User: The site on AF_0552, a putative sulfur carrier protein from Archaeoglobus, mixes charged loops with exposed hydrophobic side chains. How does an antibody Fv cover the nonpolar parts without stranding charges away from water?

Target sequence: MAIKVRLPASINQGDLEIDAEKLTVNQLIALLSQITGKDLEKILKRDGELSPFISIFVNGRNVRYAEGLETEVRSGDEVSIVPTVAGG

Starting Fv: VH: EVQLVQSGAEVKKPGESLKISCKGSGYTFTVSLIGWVRQMPGKGLEWMGYIWVRSSRTRYSEKFKVQVTISADKSISTAYLQWSSLKASDTAMYYCARADVYDPTGGQYDVWGQGTLVTVSS VL: DIVMTQTPLSLSVTPGQPASISCRSSQSLVSELGLTALHWYLQKPGQSPQLLIYEVSNRFSGVPDRFSGSGSGTDFTLKISRVEAEDVGVYYCMQQSETPETFGQGTKVEIK

Here is the predicted structure of the unmutated complex.
């Protein structure tokens, strides 16, 4: 049982699987920074908030409709981190 | 219809305090990043700062950081711009603008208030 | 701070003629994710600014297709293929790549 993470290709080639029981989205970002070697705090955030130009989905739901960066992610969940899309 | 409605024009004297408002309607206000933009007479647009309505976190342009306070009251869907002591150089039009940070097309300012003219003179 | 420089600052156009406005940033606006938070606004006389183009080239809802945006890195262009009387006003480029968010000086477009 793992957390499946989909990332933009510019951050990581292919999906990642994280062996963890439970993390917040914020903790996941810190872990992904270590794994990818990219400064995801800078890339994904502004003012300690999720950047207005980034969406994070947990099991298809935008975390902004939950607890944002404090949204809980558990083993078996799928997390997608995506830049904004044109023309909505 | 998504709207931002600002408080009315103000005529003030130097040294007076002022709090102008920006009320959102037609959408869930807490999804907002609310920016404030100054336009001095005959001049261009200047970003002053913004507030993340849900968290109340703010960011200011360095030029305005000690001049104004940005705040919001989620219970009445209203953001505020406030001066403790106005100067004649604060005479300008002030706009609020919102970004819907839940919009997957991005966080650009897509809805603007009608503006609040503030005149500060002796 | 990212400085946004527009040229020209003023433009007088015969109706039906094209117009082109340049915007240059003092540093690249491209994020590590390939995002470019460069937007164009129009302020018509006596009105609030309105969004025309977001993220370089995407027309906002209701914006006529005679408006187009292009560019990359530090150089961006807004084009109006055929200027109409309702296009009069001041055009601003704006960046949201970092705070402070900044506008260009504006380009006043008039009909002659």
């Amino acid at each position: 049982m793992a957390i499946k993470v989909r990332l933009p290709a510019s951050i990581n080639q292919g999906d990642l699987e994280i062996d963890a029981e439970k993390l917040t989205v914020n903790q996941l970002i810190a872990l992904l920074s270590q794994i990818t070697g990219k400064d995801l705090e800078k890339i994904l955030k502004r003012d300690g908030e999720l950047s207005p130009f980034i969406s994070i989905f947990v099991n298809g739901r935008n975390v902004r409709y939950a607890e944002g960066l404090e949204t809980e992610v558990r083993s078996g969940d799928e997390v997608s981190i995506v830049p904004t899309v044109a023309g909505g | 219809e998504v709207q931002l409605v600002q408080s009315g024009a103000e005529v003030k004297k130097p040294g007076e305090s002022l709090k102008i408002s920006c009320k959102g309607s037609g959408y869930t206000f807490t999804v907002s990043l609310i920016g404030w933009v100054r336009q001095m007479p005959g001049k261009g647009l200047e970003w002053m700062g913004y507030i993340w309505v849900r968290s109340s976190r703010t960011r200011y342009s360095e030029k305005f950081k000690v001049q104004v306070t940005i705040s919001a009251d989620k219970s009445i869907s209203t953001a505020y711009l406030q001066w403790s002591s106005l100067k004649a150089s604060d005479t300008a039009m002030y706009y609020c603008a919102r970004a819907d940070v839940y919009d997957p097309t991005g966080g650009q300012y897509d809805v603007w208030g009608q503006g609040t003219l503030v005149t500060v003179s002796s | 701070d990212i400085v946004m420089t527009q040229t020209p600052l003023s433009l007088s156009v015969t109706p039906g003629q094209p117009a082109s406005i340049s915007c240059r940033s003092s540093q690249s606006l491209v994020s590590e994710l390939g995002l470019t938070a460069l937007h164009w606004y129009l302020q018509k006389p006596g009105q609030s600014p309105q969004l025309l183009i977001y993220e370089v080239s995407n027309r906002f809802s209701g914006v006529p297709d005679r408006f187009s945006g292009s560019g990359s890195g530090t150089d961006f262009t807004l084009k109006i293929s055929r200027v109409e009387a309702e296009d009069v006003g001041v055009y601003y480029c704006m960046q949201q790549s970092e705070t402070p968010e900044t506008f260009g000086q504006g380009t006043k477009v008039e009909i002659k």

Model: Each trial probes that balance against the running best. All structures and effects here come from computation, with no experimental measurement. Numbering is sequential along each chain rather than by an antibody scheme, and VH or VL marks the binder's residues.

User: Estimate whether VH Ser55→Lys improves, impairs, or maintains binding.

Model: It likely impairs binding severely. In CDR-H2, VH Ser55 hydrogen-bonds to target Glu49, while the lysine variant cannot be placed with confidence. Although lysine complements the charge, it may be too long for a spot that a short hydroxyl reaches.

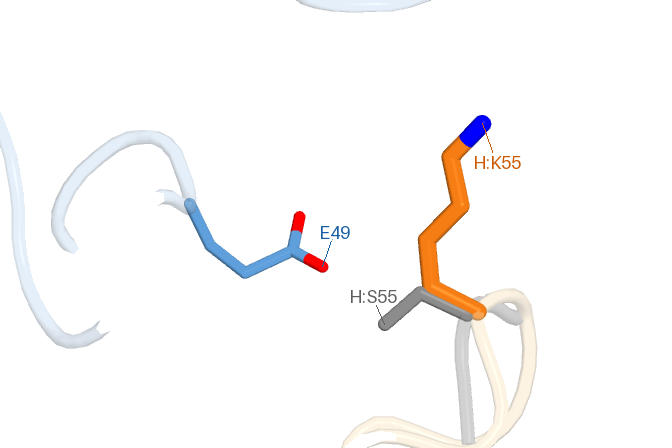
VH Ser55→Lys overlaid on the earlier pose, with the old side chain gray, the new one orange and target Glu49 blue. In every panel, a dashed line is a polar contact in that particular model; a bond that most other predictions lack is treated as absent in the text.

User: Identify the impact of VH Ser55→Tyr/Gly106→Val on binding strength.

Model: Predicted strength decreases sharply, and no reliable pose emerges. Tyrosine replaces the small partner of target Glu49, and valine adds branching where VH Gly106 grazes target Pro52, Phe53 and Thr84. Either could crowd the interface.

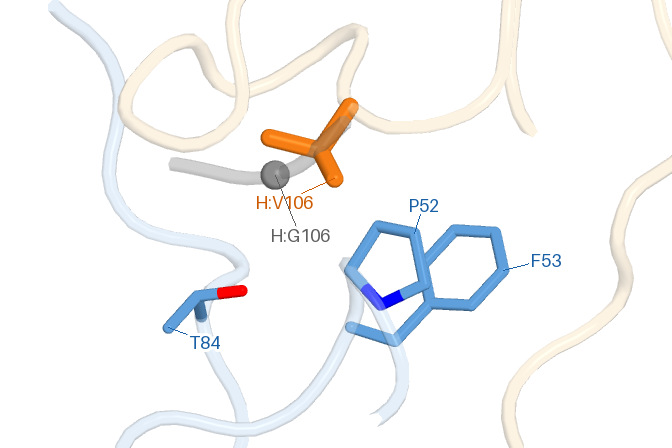
VH Gly106→Val beside target Pro52, Phe53 and Thr84.

User: Weaker or stronger: the binder with VH Tyr102→Phe/Gly107→Met?

Model: Weaker, by prediction, with its placement uncertain. VH Tyr102 lies against target Arg64 and Tyr65 and hydrogen-bonds to the Arg64 backbone, while VH Gly107 bonds backbone to backbone with target Pro52. Phenylalanine lacks the hydroxyl and methionine restricts the loop, but their effects cannot be separated.

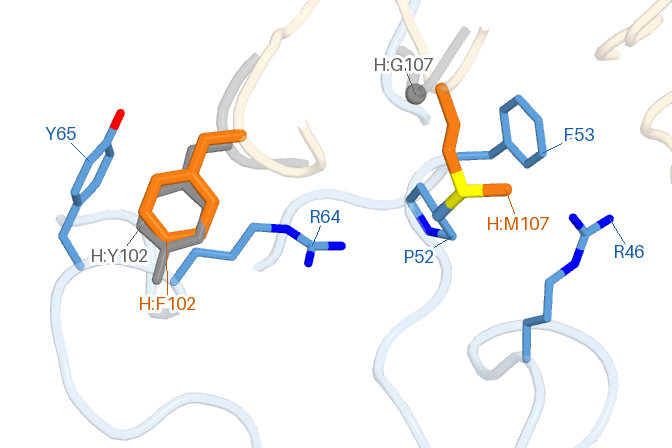
VH Tyr102→Phe/Gly107→Met with target Arg46, Pro52, Phe53, Arg64 and Tyr65.

User: Does VH Trp52→His/VL Gln96→Leu improve, impair, or maintain binding?

Model: It likely impairs binding greatly. VH Trp52 rests against target Arg46, Glu49 and Pro52 and hydrogen-bonds to Asp47. VL Gln96 contacts target Phe53 and bonds through its backbone to Arg46. The variant has no dependable pose. Histidine probably cannot cover what the broad indole does, though the leucine may also contribute.

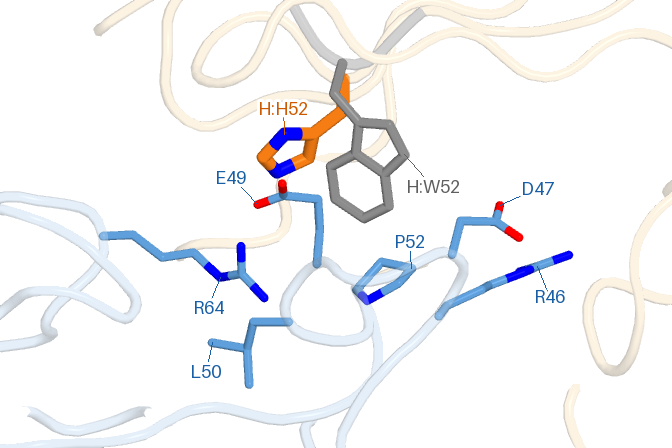
VH Trp52→His among target Arg46, Asp47, Glu49 and Pro52.

User: How does VH Gly107→Glu/VL Glu55→Ala affect binding strength?

Model: Computed strength decreases, and the new contacts are unresolved. Alanine cannot keep the hydrogen bond from VL Glu55 to target Thr84, and glutamate brings bulk and charge to where VH Gly107 meets target Pro52. Either may be costly.

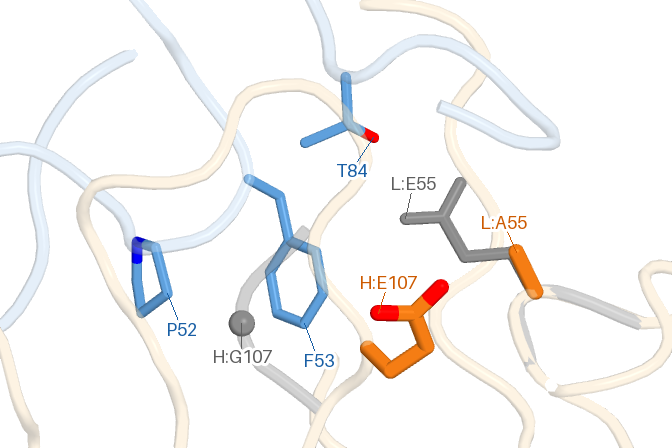
VH Gly107→Glu/VL Glu55→Ala overlaid on the earlier pose, with target Pro52, Phe53 and Thr84.

User: Weaker or stronger with VH Tyr50→Ile/Gln108→Met?

Model: Predicted weaker, without a trustworthy pose. VH Tyr50 hydrogen-bonds to target Asp47, which an isoleucine side chain cannot do, while VH Gln108 only brushes target Phe53. Depriving the carboxylate of a partner is a plausible cause, though not an isolated one.

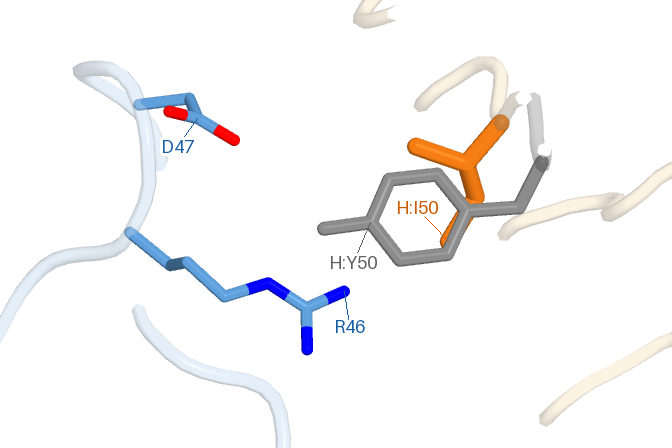
VH Tyr50→Ile near target Arg46 and Asp47.

User: Estimate the effect of VH Val101→Leu/VL Tyr54→Ser.

Model: It likely improves binding greatly, and the pair enters the running best. In CDR-H3, VH Leu101 keeps valine's packing against target Pro52 and its backbone hydrogen bond to Arg64, and its longer side chain now lies against Arg64 too. In the framework, VL Ser54 gives up tyrosine's bond to the target Gly87 backbone and makes no lasting contact.

Elsewhere, VH Thr28 gains a hydrogen bond to target Tyr65, and VH Val31 settles against Arg64 and Tyr65. Packing is lost between VH Tyr102 and target Arg64 and between VL Leu33 and target Ile54, as is the bond from VH Gly107 to target Pro52. This suggests a shift in seating, which cannot be credited to either substitution alone.

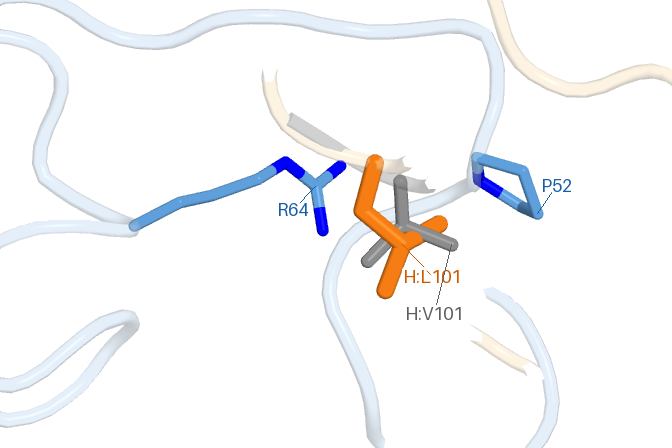
VH Val101→Leu with target Pro52 and Arg64.

User: Identify the impact of VH Val31→Ile.

Model: Predicted strength is essentially unaffected, so valine stays. In CDR-H1, valine touches target Arg64 and Tyr65, whereas isoleucine touches only Arg64. VL Leu35 meanwhile picks up target Phe53, perhaps offsetting the loss.

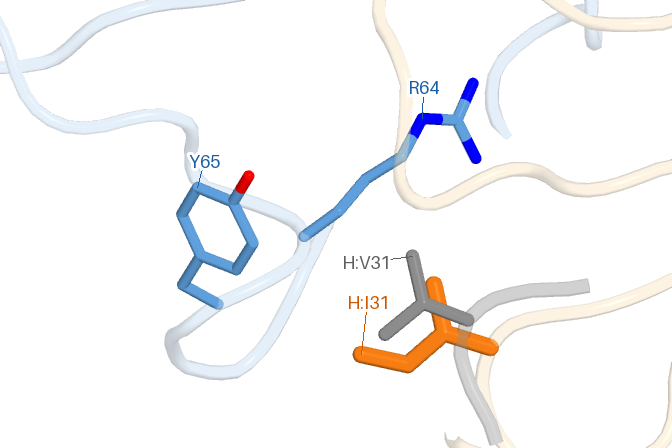
VH Val31→Ile beside target Arg64 and Tyr65.

User: Weaker or stronger with VL Glu32→Leu/Leu35→Ile?

Model: Neither, by prediction, and the pair is not kept. In CDR-L1, VL Leu32 meets target Ile43 as glutamate does, suggesting that this contact needs no charge. VL Ile35 retains target Pro83 and adds Phe53, without evident net benefit.

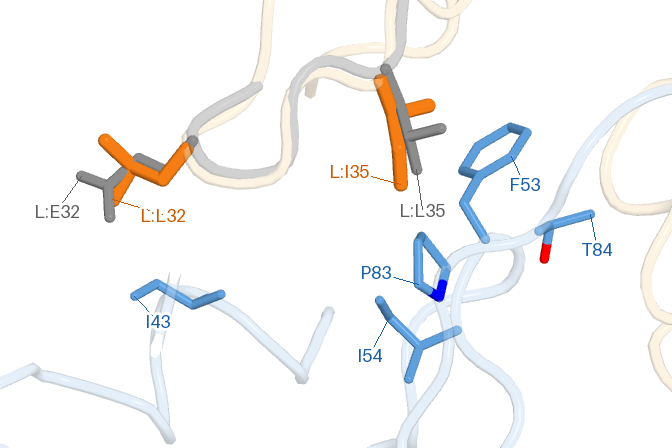
VL Glu32→Leu/Leu35→Ile with target Ile43, Phe53 and Pro83.

User: Does VH Arg54→Lys/VL Asn58→Pro improve, impair, or maintain binding?

Model: It likely maintains binding, and the running best is unchanged. VH Arg54 hydrogen-bonds to the target backbone at Arg64, and lysine does so at Ala66. VL Pro58 preserves asparagine's packing against target Ala86 and Gly87, and VL Glu55 gains contact with Ala86. These look like even trades.

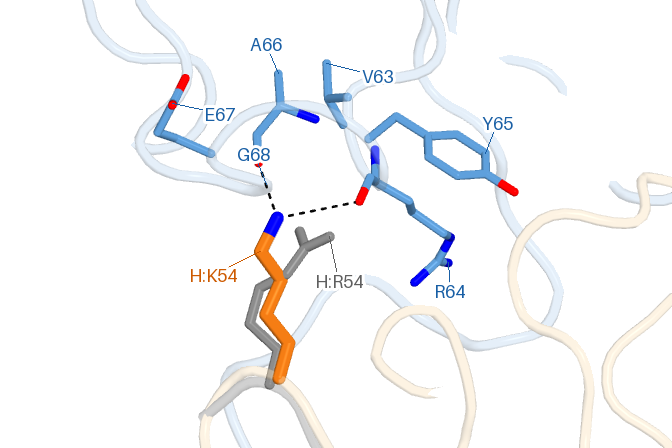
VH Arg54→Lys along target Val63 to Gly68.

User: What does VH Thr105→Asn do to binding strength?

Model: Modelled strength increases, and asparagine is carried forward. Threonine skims target Val85, while asparagine skims Thr84 and Val85. Such faint contacts do not explain the gain.

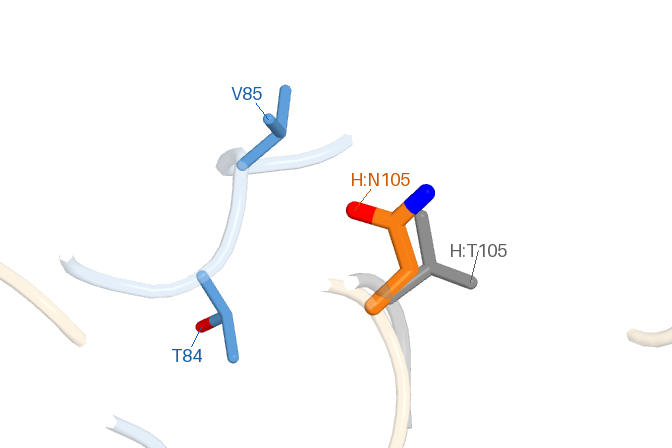
VH Thr105→Asn near target Thr84 and Val85.

User: Weaker or stronger with VH Arg57→Leu/Gly107→Arg?

Model: Much weaker in the prediction, with no reliable placement. VH Arg57 hydrogen-bonds to the backbone of target Asp47 and Gly48 and forms a salt bridge with Glu49, none of which a leucine side chain can do. The new arginine may also be too large where VH Gly107 grazes target Pro52 and Phe53.

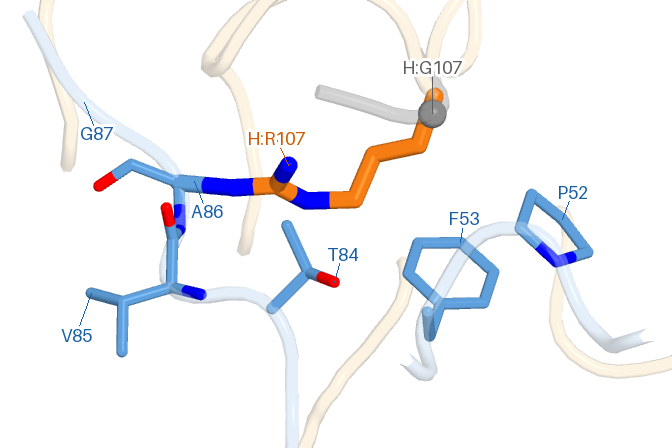
VH Gly107→Arg with target Pro52, Phe53 and Thr84 to Gly87.

User: Estimate whether VL His39→Asp improves, impairs, or maintains binding.

Model: It likely impairs binding. Histidine lightly touches target Phe53, and aspartate makes no consistent contact. So small a loss explains little, although a carboxylate may be poorly solvated near that ring.

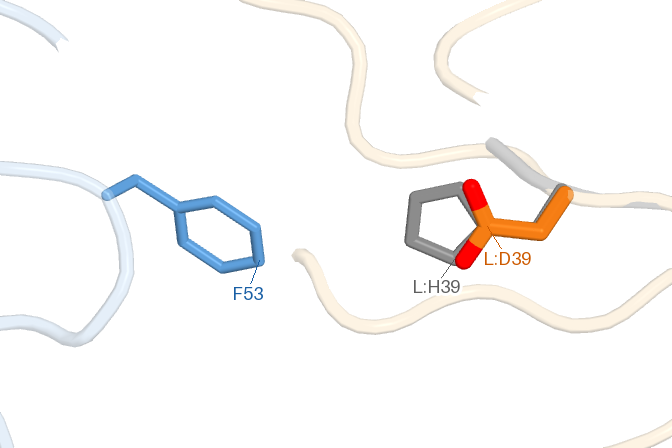
VL His39→Asp beside target Phe53.

User: Identify the impact of VL Leu33→Asp.

Model: Expected strength decreases steeply, and the complex cannot be modelled confidently. VL Leu33 nestles against target Pro8, Ile11 and Ile43. Aspartate would presumably have to shed water to enter this hydrophobic patch, with no countercharge there to repay the cost.

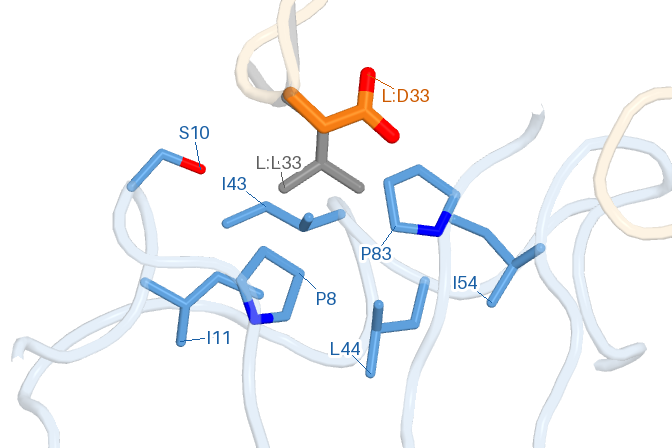
VL Leu33→Asp overlaid on the earlier pose, with target Pro8, Ile11, Ile43 and their neighbours.

User: Weaker or stronger with VH Tyr102→Gly?

Model: Predicted much stronger, so glycine joins the running best. By now VH Tyr102 rests against target Asn62 and Tyr65 and bonds through its backbone to Asn62. Glycine keeps only the backbone bond, and VL Asn58 loses contact with target Gly87. Lost packing does not account for a gain, but removing the ring may let CDR-H3 sit with less strain.

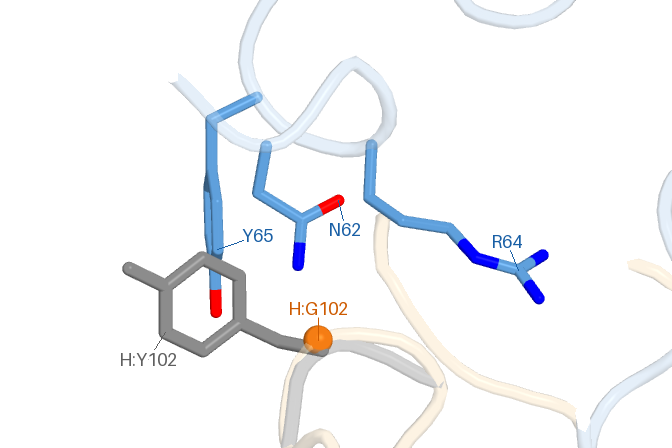
VH Tyr102→Gly with target Asn62, Arg64 and Tyr65.

User: Does VH Arg57→Lys improve, impair, or maintain binding?

Model: It likely maintains binding, and arginine stays. Lysine still lies against target Asp47 and hydrogen-bonds to its backbone, but lacks the salt bridge to Glu49. That bridge appears dispensable when a long, positive donor remains.

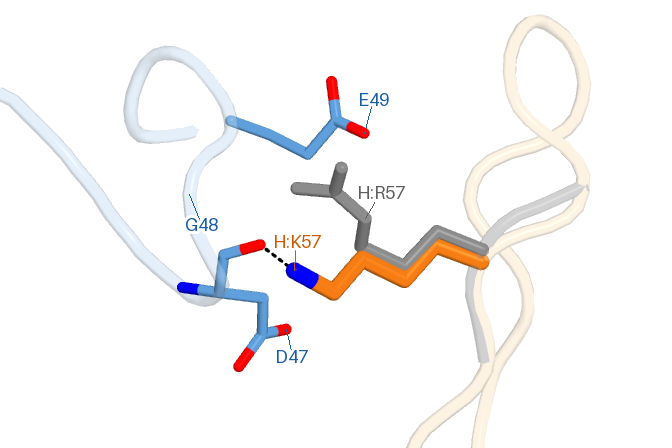
VH Arg57→Lys beside target Asp47, Gly48 and Glu49.

User: How does VH Gly102→Trp/VL Glu101→Gln affect binding strength?

Model: Predicted strength decreases greatly, leaving no convincing pose. Tryptophan puts bulk back where VH Gly102 bonds to target Asn62, and glutamine removes the charge behind the salt bridge from VL Glu101 to target Arg46. A penalty for bulk fits the advantage of glycine over tyrosine, but either substitution could be responsible.

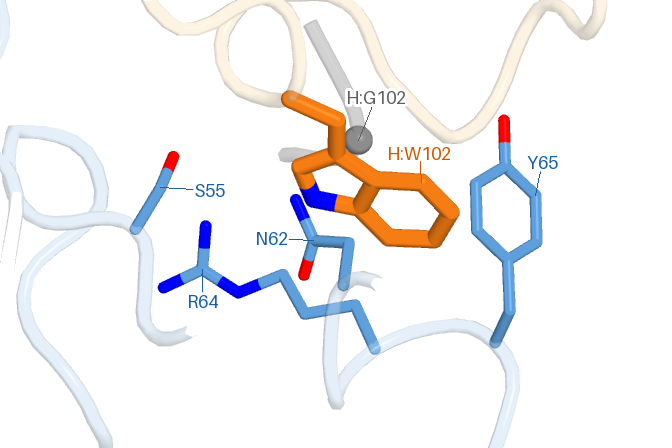
VH Gly102→Trp among target Ser55, Asn62, Arg64 and Tyr65.

User: Which design is best overall?

Model: The one carrying VH Val101→Leu/Tyr102→Gly/Thr105→Asn and VL Tyr54→Ser. It is predicted to bind far better than the start, with a confidently modelled interface.

Final Fv: VH: EVQLVQSGAEVKKPGESLKISCKGSGYTFTVSLIGWVRQMPGKGLEWMGYIWVRSSRTRYSEKFKVQVTISADKSISTAYLQWSSLKASDTAMYYCARADLGDPNGGQYDVWGQGTLVTVSS VL: DIVMTQTPLSLSVTPGQPASISCRSSQSLVSELGLTALHWYLQKPGQSPQLLISEVSNRFSGVPDRFSGSGSGTDFTLKISRVEAEDVGVYYCMQQSETPETFGQGTKVEIK

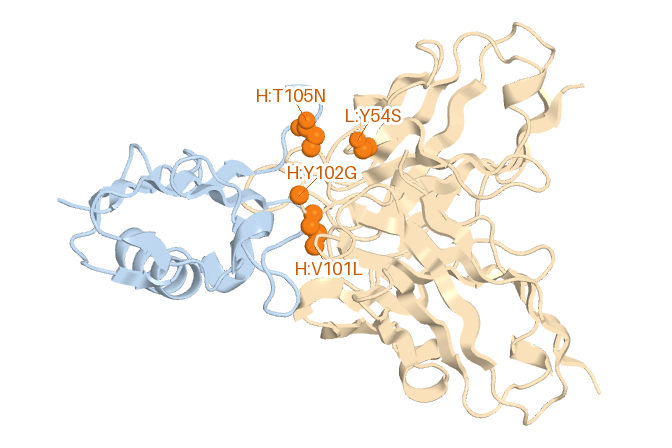
The whole final complex, with the target pale blue, the binder pale orange and the side chains that differ from the start as orange spheres.

User: What does this target want from a binder?

Model: The predictions favor polar partners around the target's charged loop. Target Asp47 takes hydrogen bonds from aromatic VH Tyr50 and Trp52 and a salt bridge from VH Arg59, while its backbone accepts arginine or lysine at VH position 57. Target Glu49 pairs with small VH Ser55, and target Arg46 with acidic VL Glu101 and the backbones of VL Gln96 and Ser97.

Nearby, they favor nonpolar cover: VL Leu33 on target Pro8, Ile11 and Ile43, VL Leu35 on Pro83, VL Ala37 on Phe53, and VH Val31 on Arg64 and Tyr65. In CDR-H3 they favor VH Leu101 against target Pro52 and Arg64, tested only together with VL Ser54, plus VH Gly102 and Asn105.

They disfavor aspartate at VL positions 33 and 39 and lysine at VH position 55. Less certainly, because the substitutions come in pairs, they argue against enlarging VH Gly106 or Gly107, shrinking VH Trp52, or removing the polar partners of target Arg46 and Asp47.